Biochemist: The target is an anti-sigma factor antagonist from Pseudonocardiaceae, and the binder is a nanobody. Each chain is numbered sequentially.
Target: MMSRMSSAEFQSLSIEVGQGPSGPVLSVRGEVDTVTAPELQAGVEQAMPGSGRVLVVDLSGVTFLSSAGLSVLVQAHQRAGEAGCEVRIVTNASTARVFQLTGLTETLRLFDSADAAREA
Starting nanobody: EVKLVESGGGLVQPGGSLRLSCAASGSLLDFLIIGWYRQTPGKQRDLVADITGNGDASYGDSVKGRFTISRDNTKNTVYLQMNSLKPEDTAVYYCYGLSSGLKDYWGQGTQVTVSS

Backbone model:
């Protein structure tokens, strides 16, 4: 297969790291699929805070969330529990539907806005 | 493993209609959700429509009222009826499904071109 797009013309995922009142915030935009999920995993691992703190993963800008992305988030939740910290996930309508259908709404700490995630 | 195969794409004039089909090689009952995304070169994929196992459908804003998704479990096929087509609907349409085993399935895509 010879067909490809240049990296300058196609940006399917971007991650920006910020700081919230209880810890870091990862703002994620674009598509989380098999190709891009490792970038999300690396961002989560780099930002995972120490005990007693919170990592917010803000998916409000995500347009597609694959099973690979779901796996990254489940693993992040488990790793946070082991580290004594918490992962909170901000959803949009599309990602919330996926979390509901896969039965993850009671496993993951999901919020429908960044404000709700901060105030929890 | 399950394959998803699209058909029904082609060239159509503005205002026309097409029906896309996505045939699953296995049972549609194995999917939590199945539907279509579309993509133009240099852009990310957009949700067109999807439908759950119990028939709950969702649509992208740009296609609401013009497109209808449906499923036939006896033929293991999902349909996308596309009416009032516009040049902006020109794209490759991909069938996508998420199985109950949490696996993603993508078809190879079918081209839809809306041009006078």
């Amino acid at each position: 297969m010879m067909s490809r797009m240049s990296s300058a013309e196609f940006q399917s995922l971007s991650i920006e790291v910020g700081q919230g009142p209880s810890g870091p915030v990862l703002s994620v935009r674009g598509e989380v699929d098999t190709v891009t999920a490792p970038e999300l995993q690396a961002g989560v691992e780099q930002a995972m805070p120490g005990s007693g703190r919170v990592l917010v993963v803000d998916l409000s800008g995500v347009t597609f969330l694959s099973s690979a992305g779901l796996s990254v988030l489940v693993q992040a939740h488990q790793r946070a529990g082991e580290a004594g910290c918490e992962v909170r996930i901000v959803t949009n309508a599309s990602t919330a539907r996926v979390f509901q259908l896969t039965g993850l709404t009671e496993t993951l700490r999901l919020f429908d806005s960044a404000d709700a995630a901060r105030e929890a | 493993e399950v394959k998803l195969v699209e058909s029904g794409g082609g060239l159509v004039q503005p205002g026309g209609s097409l029906r896309l089909s996505c045939a699953a090689s296995g049972s549609l009952l194995d999917f939590l959700i199945i539907g279509w995304y579309r993509q133009t070169p240099g852009k990310q994929r957009d949700l067109v429509a999807d439908i759950t196992g119990n028939g709950d459908a969702s649509y992208g804003d740009s296609v609401k009222g013009r497109f209808t998704i449906s499923r036939d479990n006896t033929k293991n096929t999902v349909y996308l009826q596309m009416n009032s087509l516009k040049p902006e609907d020109t794209a490759v349409y991909y069938c996508y499904g998420l199985s109950s085993g949490l696996k993603d399935y993508w078809g190879q895509g079918t081209q839809v071109t809306v041009s006078s």
Every structure and every binding outcome we discuss is computed; none has been measured. The first round combines L32A, I33V, A57T and L98Y. In CDR1, Leu32 lies against target Leu101 and Thr102, and Ile33 against target Arg97 and Leu101. Ala57 in CDR2 and Leu98 in CDR3 make only slight contacts. Does this variant bind better or worse than the baseline?

Structural biologist: Worse; predicted binding drops by a large margin, and the baseline stays. Tyr98 does gain contacts, including a side-chain hydrogen bond to the backbone of target Leu65. But the pose shifts, Ala32 keeps only a faint touch on Leu101, and binder Asp56 loses its salt bridge with Arg97. Probably the small CDR1 side chains fill the site less well, though four mutations arrive together.

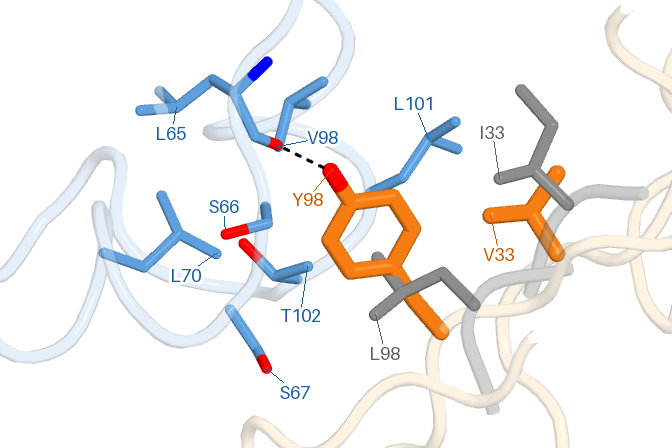
Close-up of L98Y and I33V, with old side chains in gray, new ones in orange and target residues Ser66, Ser67, Leu70, Val98, Leu101 and Thr102 in blue. Here and below, any dashes link polar atoms that lie close in one sampled model; some don't hold up in repeat predictions, and the text doesn't count them.

Biochemist: Next is L32I with L102G. Leu102 in CDR3 rests on target Thr102, and its backbone hydrogen-bonds to target Ser67. Would this variant outcompete the baseline?

Structural biologist: No, it would plausibly lose, and the predicted gap is large. The baseline is unchanged. Ile32 still meets target Leu101 but not Thr102, while Gly102 keeps only the backbone hydrogen bond. Glycine has no side chain to cover Thr102, which may be part of the cost.

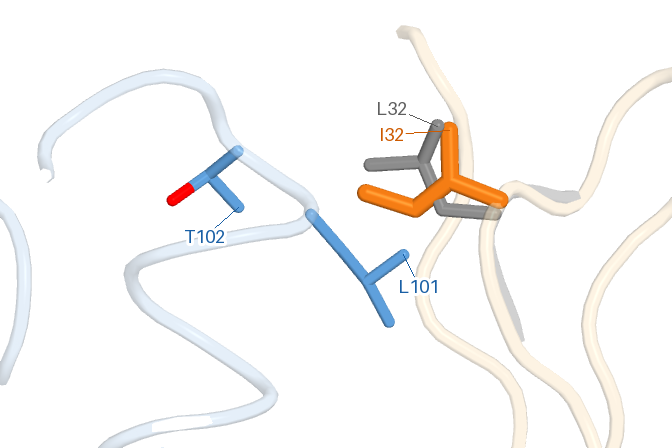
Close-up of L32I beside target residues Leu101 and Thr102.

Biochemist: Now L32M, A57Q, S58E and D104S. Ala57 and Ser58 in CDR2 lightly touch target Arg97. Asp104 in CDR3 sits on target Ser66 and Ser67, its side chain hydrogen-bonding to both the backbone and side chain of Ser67. Is this an upgrade?

Structural biologist: No, it's a steep downgrade by prediction, so the baseline holds. The model can't place this variant reliably, so its new contacts can't be read. Serine is shorter than aspartate and uncharged, so it may not replace Asp104's hydrogen bonds, but the other three mutations could matter too.

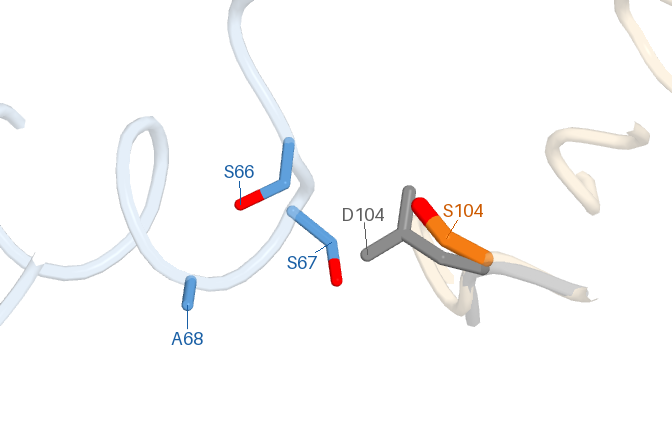
Close-up of D104S, with the variant laid onto the earlier design's pose, near target residues Ser66, Ser67 and Ala68.

Biochemist: Then L102S and D104S, both in CDR3, where the old side chains meet target Thr102 and the Ser66-Ser67 pair. True or false: with these, the binder no longer binds as well as the baseline?

Structural biologist: True; it's predicted to bind far less well, and we keep the baseline. The modelled binder lands differently: Ser102 now hydrogen-bonds with the backbone around target Thr105, Leu108 and Leu110, and Ser104 just grazes Glu106. Losing a greasy side chain and a charged one together may loosen CDR3's hold on the original site.

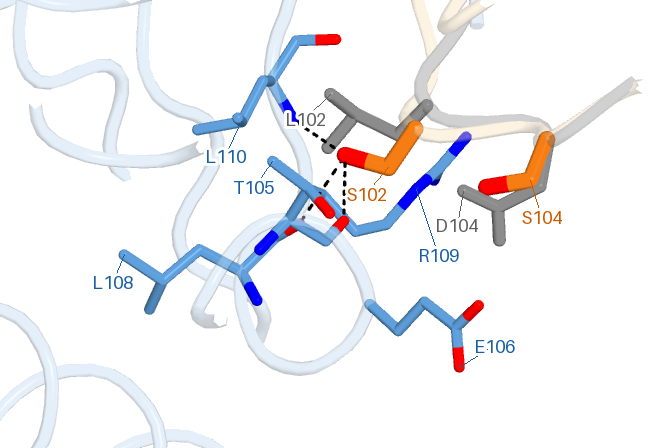
Close-up of L102S and D104S, with the old binder laid onto the new pose, near target residues Thr105, Glu106, Leu108, Arg109 and Leu110.

Biochemist: S58E and L98H come next. Ser58 lightly touches target Arg97; Leu98 lightly touches target Ser67, Val98 and Thr102. Better or worse than the baseline?

Structural biologist: Worse, and by a lot in the predictions; the baseline remains. No dependable pose emerges. Glutamate near an arginine looks reasonable on charge, so perhaps the polar histidine suits the neighborhood of Val98 poorly. The pair isn't separated, so that's tentative.

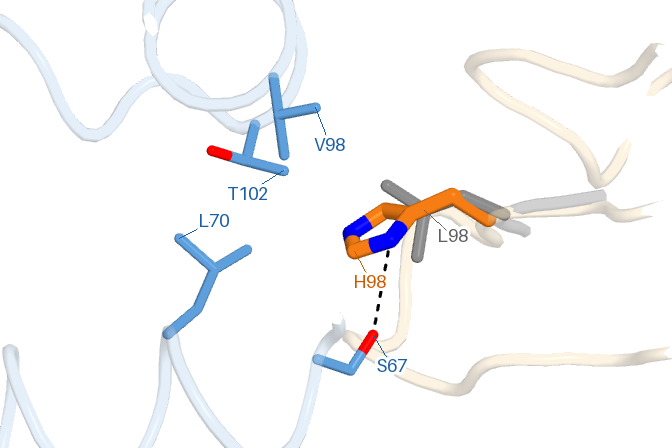
Close-up of L98H near target residues Ser67, Leu70, Val98 and Thr102.

Biochemist: What about I33Q with Y96P? Ile33 still covers target Arg97 and Leu101, and Tyr96 in CDR3 lies against target Phe64. Would it outcompete the baseline?

Structural biologist: Plausibly not; it's expected to lose heavily, and the baseline carries on. The interface is again modelled without confidence. Glutamine puts a polar group beside Leu101, and proline lacks the aromatic ring that faces Phe64, so either change could hurt.

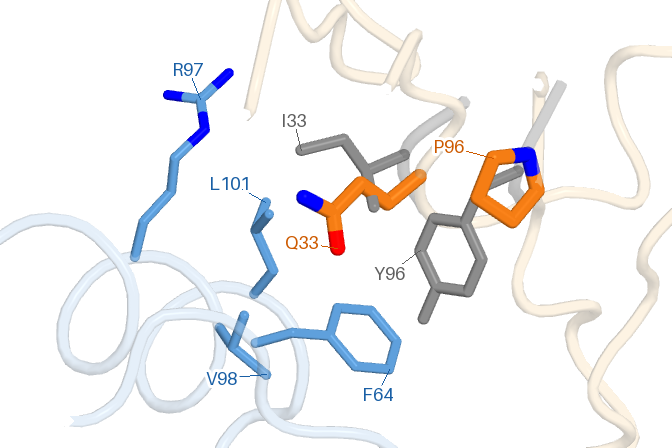
Close-up of I33Q and Y96P, with the variant laid onto the earlier design's pose, near target residues Phe64, Arg97, Val98 and Leu101.

Biochemist: Consider L32N, D56S, S58A and K103A. Asp56 in CDR2 forms a salt bridge with target Arg97, plus a hydrogen bond from its own backbone. Lys103 in CDR3 only brushes target Ser67. An upgrade?

Structural biologist: No, a downgrade, and a large one as predicted. The baseline stays put. Ser56 retains the backbone hydrogen bond but not the salt bridge, and Asn32 makes only glancing contact with Leu101 and Thr102. Ala58 touches Arg97 more fully, while Ala103 changes little. Losing a negative charge opposite Arg97 is a likely contributor.

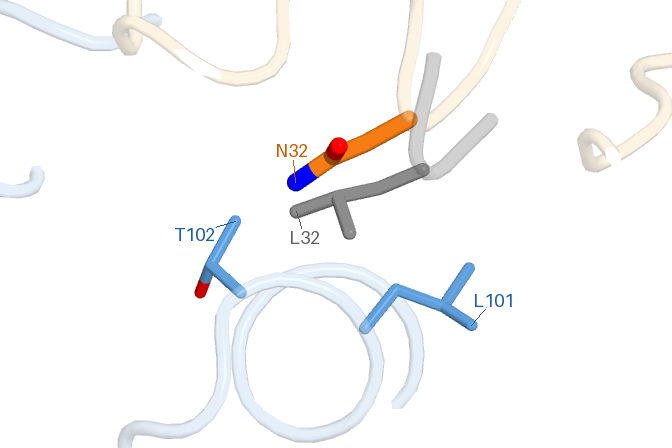
Close-up of L32N near target residues Leu101 and Thr102.

Biochemist: Now two CDR2 mutations, N54D and A57P. Asn54 has no steady contact with the target, and Ala57 only skims target Arg97. True or false: the binder no longer binds as well as the baseline?

Structural biologist: False; it's predicted to bind better, so this variant becomes the new baseline. Asp54 still has no steady contact, and Pro57 skims Arg97 just as alanine did. The contacts don't explain the gain.

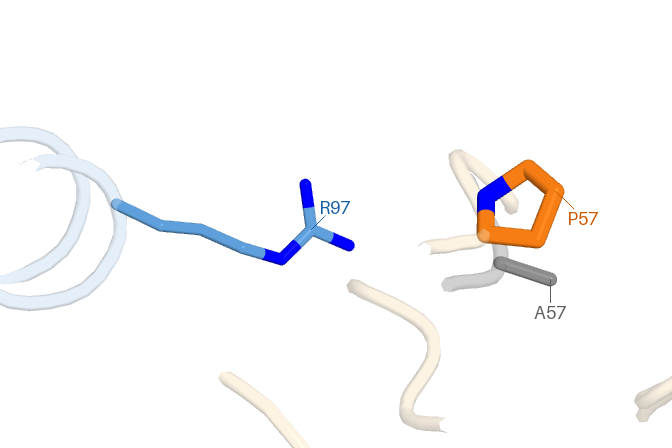
Close-up of A57P near target residue Arg97.

Biochemist: On that baseline, try I33R and Y96M. Ile33 sits by target Arg97 and Leu101, and Tyr96 by target Phe64. Better or worse?

Structural biologist: Worse; predicted binding falls sharply, and the N54D/A57P design remains the baseline. The pose is too uncertain to yield contacts. Arginine at 33 would bring a positive charge toward the target's own Arg97, a plausible source of repulsion, though Y96M may contribute.

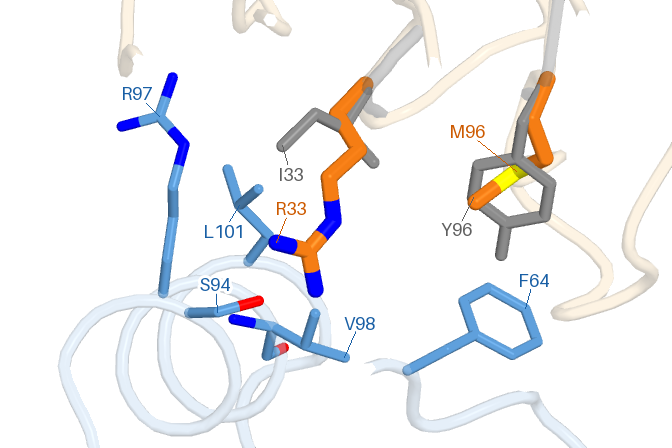
Close-up of I33R and Y96M, with the variant laid onto the earlier design's pose, near target residues Phe64, Ser94, Arg97, Val98 and Leu101.

Biochemist: Next, L32Y, D50Y, T52I and D56W. In CDR2, Asp50 and Asp56 both form salt bridges with target Arg97, and Thr52 rests on target Leu101. Leu32 covers Leu101 and Thr102. Would this one outcompete the baseline?

Structural biologist: No, it would plausibly lose by a wide margin, so the baseline is kept. The predicted placement isn't trustworthy. These mutations remove both acids facing Arg97, which probably leaves its charge unanswered.

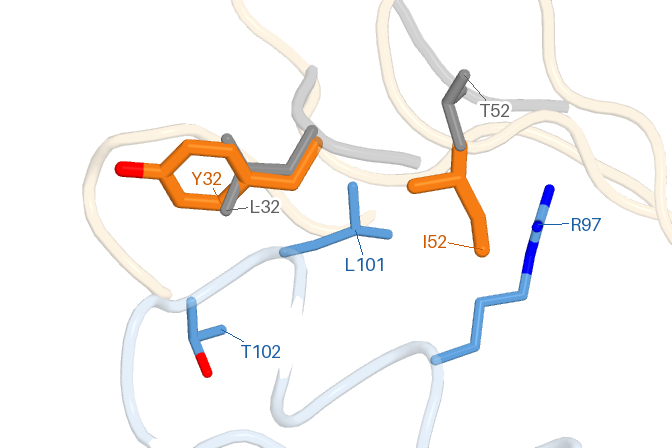
Close-up of L32Y and T52I, with the variant laid onto the earlier design's pose, near target residues Arg97, Leu101 and Thr102.

Biochemist: D50Y returns, this time with Y96D. The old Asp50 pairs with target Arg97, and the old Tyr96 lies on target Phe64. Is it an upgrade?

Structural biologist: No, a severe downgrade in the predictions, and the baseline stands. Asp96 gains hydrogen bonds to Ser67, but Tyr50 finds no steady contact. The pose shifts, and binder Leu32 comes away from Leu101 and Thr102. The new hydrogen bonds apparently don't make up for the lost charge pair and aromatic contact.

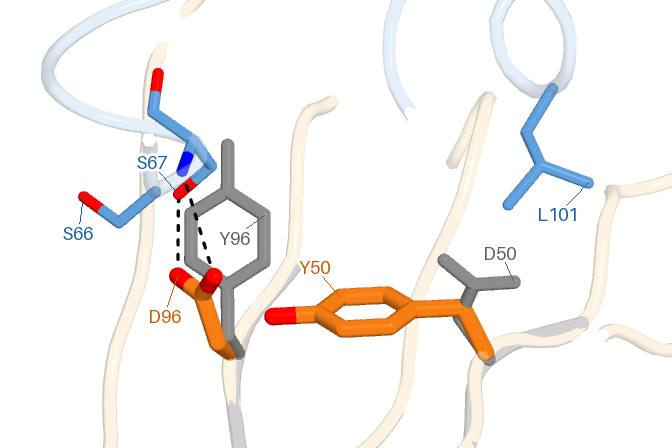
Close-up of Y96D and D50Y, with the old binder laid onto the new pose, near target residues Ser66, Ser67 and Leu101.

Biochemist: I33L and L102I swap one greasy side chain for another. Ile33 touches target Arg97 and Leu101; Leu102 touches target Thr102 and hydrogen-bonds through its backbone to Ser67. True or false: this binds less well than the baseline?

Structural biologist: False; it's predicted to bind better, and both mutations enter the new baseline. Leu33 keeps Leu101 but not Arg97, and Ile102 keeps Thr102 without the backbone hydrogen bond. Fewer contacts are listed, so they don't account for the improvement.

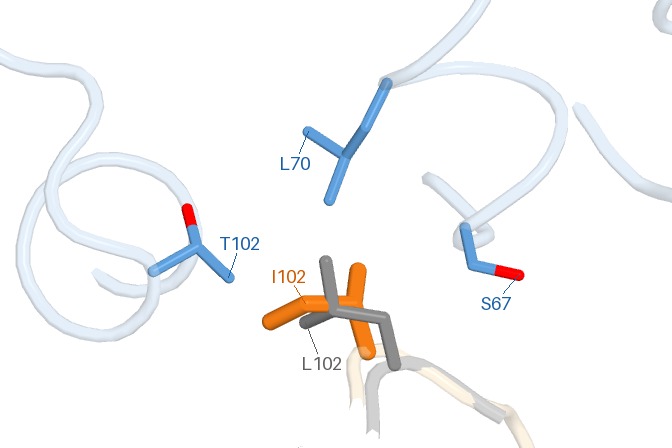
Close-up of L102I near target residues Ser67, Leu70 and Thr102.

Biochemist: Then L32I, D50W, D56E and L98Y. Leu32 covers target Leu101 and Thr102, Asp50 and Asp56 pair with target Arg97, and Leu98 lightly touches target Val98 and Thr102. Better or worse?

Structural biologist: Worse, with a large predicted drop; the baseline is retained. No reliable pose is available. D56E preserves the negative charge, but D50W replaces an acid with a bulky neutral ring, which may weaken the pairing with Arg97.

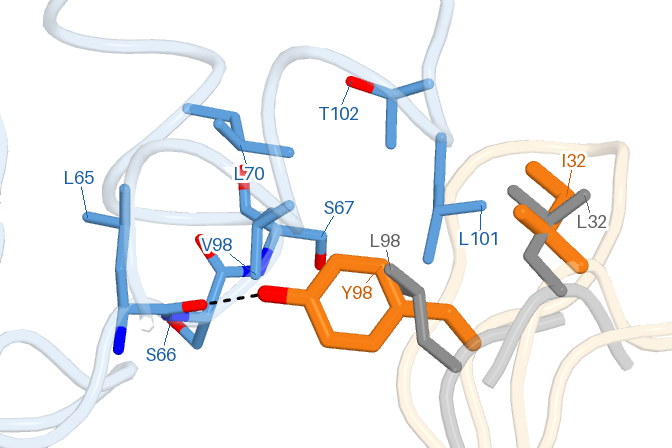
Close-up of L98Y and L32I near target residues Leu65, Ser66, Ser67, Leu70, Val98, Leu101 and Thr102.

Biochemist: Now T52S, S58F, G101R and K103I. Thr52 rests on target Leu101 and Ser58 on target Arg97. In CDR3, Gly101 has no steady contact, and Lys103 merely brushes target Ser67. Would this outcompete the baseline?

Structural biologist: Yes, plausibly it would; predicted binding improves, and all four mutations join the baseline. Phe58 now reaches target Ala93 and Ser94 as well as Arg97, and Ser52 keeps Leu101. Arg101 and Ile103 have no steady contacts, though neighboring Ile102 now meets Ser67. The larger aromatic surface at 58 is a likely help, but it isn't tested alone.

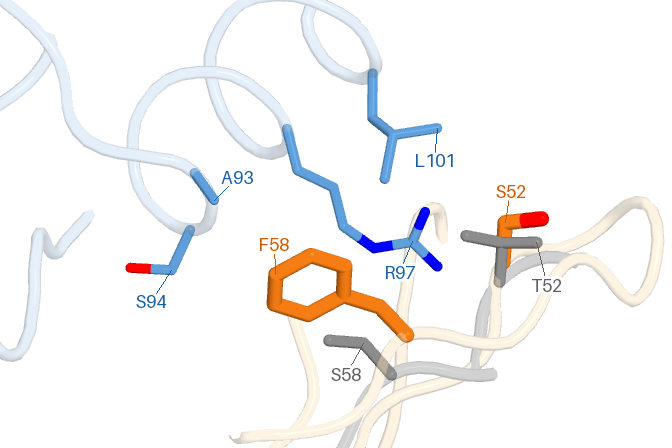
Close-up of S58F and T52S near target residues Ala93, Ser94, Arg97 and Leu101.

Biochemist: D50E, S52D, D56G and F58S all fall in CDR2. Asp50 and Asp56 pair with target Arg97, Ser52 sits on Leu101, and Phe58 spans Ala93, Ser94 and Arg97. An upgrade?

Structural biologist: No, a downgrade: predicted binding is worse, and the baseline doesn't move. Asp52 gains a salt bridge with Arg97 and keeps Leu101. However, Glu50 and Ser58 barely reach Arg97, and Gly56 retains only its backbone hydrogen bond. One new charge pair probably can't offset those combined losses.

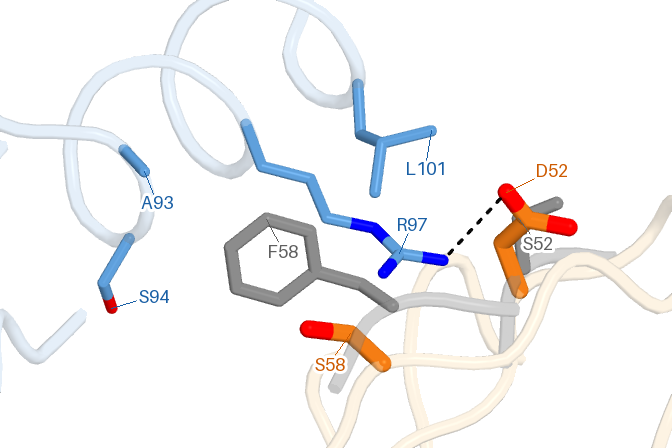
Close-up of F58S and S52D near target residues Ala93, Ser94, Arg97 and Leu101.

Biochemist: Next come L33I, P57K, Y96R and D104L. Leu33 meets target Leu101, Pro57 skims Arg97, Tyr96 covers Phe64, and Asp104 hydrogen-bonds to Ser67. True or false: the binder no longer binds as well as the baseline?

Structural biologist: True; it's predicted to bind much less well, and the baseline is unchanged. The model gives no firm pose. Leucine can't form the side-chain hydrogen bonds that Asp104 makes, a probable loss, but the other mutations may share the blame.

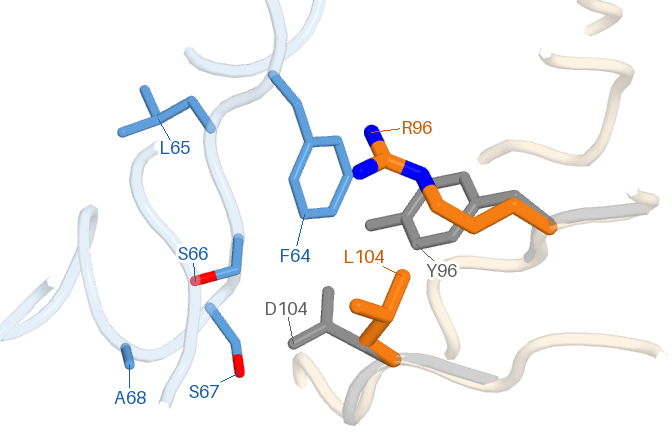
Close-up of D104L and Y96R, with the variant laid onto the earlier design's pose, near target residues Phe64, Leu65, Ser66, Ser67 and Ala68.

Biochemist: And P57F, F58V, Y96M and D104L? The old residues are the same at 57, 96 and 104, and Phe58 covers target Ala93, Ser94 and Arg97. Better or worse?

Structural biologist: Worse, again by a large predicted margin, so the baseline survives. Its contacts can't be read with confidence. Valine and methionine remove two aromatic rings, and D104L removes a charge, so several losses may combine.

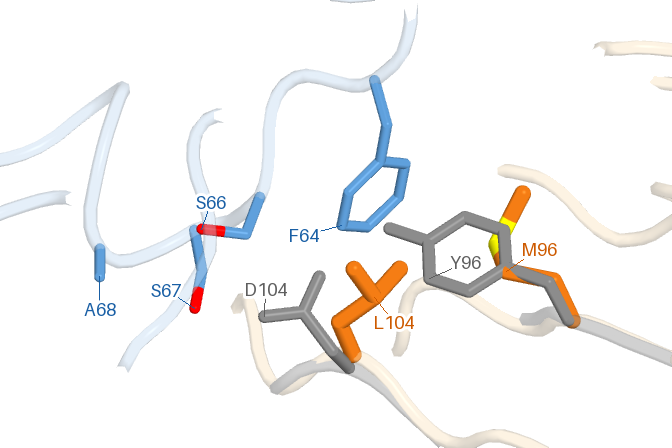
Close-up of D104L and Y96M, with the variant laid onto the earlier design's pose, near target residues Phe64, Ser66, Ser67 and Ala68.

Biochemist: Which design is the overall best?

Structural biologist: The baseline set by T52S, S58F, G101R and K103I, which also carries N54D, A57P, I33L and L102I. It's predicted to bind far better than the starting nanobody, with a confidently modelled interface.
Final nanobody: EVKLVESGGGLVQPGGSLRLSCAASGSLLDFLLIGWYRQTPGKQRDLVADISGDGDPFYGDSVKGRFTISRDNTKNTVYLQMNSLKPEDTAVYYCYGLSSRIIDYWGQGTQVTVSS

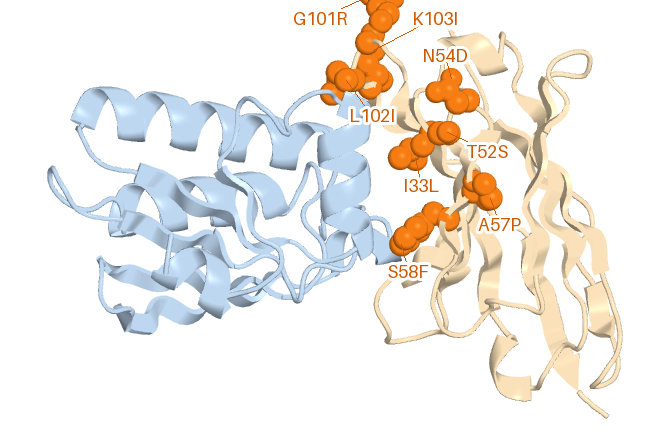
The whole final complex, with the target in pale blue, the binder in pale orange and the side chains that differ from the start as orange spheres.

Biochemist: So what does this target want from a binder?

Structural biologist: The predictions favor acids facing target Arg97: aspartate at 50 and 56. Every variant that changes either one loses, even with glutamate, though always alongside other mutations. Next to them, Phe58 is the favored partner for Ala93, Ser94 and Arg97.

For target Leu101 and Thr102, they favor greasy side chains: leucine at 32, where all replacements lose, leucine at 33, and isoleucine at 102. Avoid glycine or serine at 102, and polar or charged groups at 33.

In CDR3, keep Tyr96 against target Phe64 and Asp104 on Ser66 and Ser67; no replacement tried at either does well. In the framework, Tyr37 and Trp106 also cover Phe64, Arg45 pairs with target Glu31 and Asp33, and Gln44 supports that edge. Those four are never mutated, so their importance is inferred from contacts alone.

Biochemist: How firm is all that?

Structural biologist: Only moderately. Every round combines mutations, so no single one is proven responsible. The gains with N54D and A57P, and with I33L and L102I, also warn that listed contacts don't capture everything.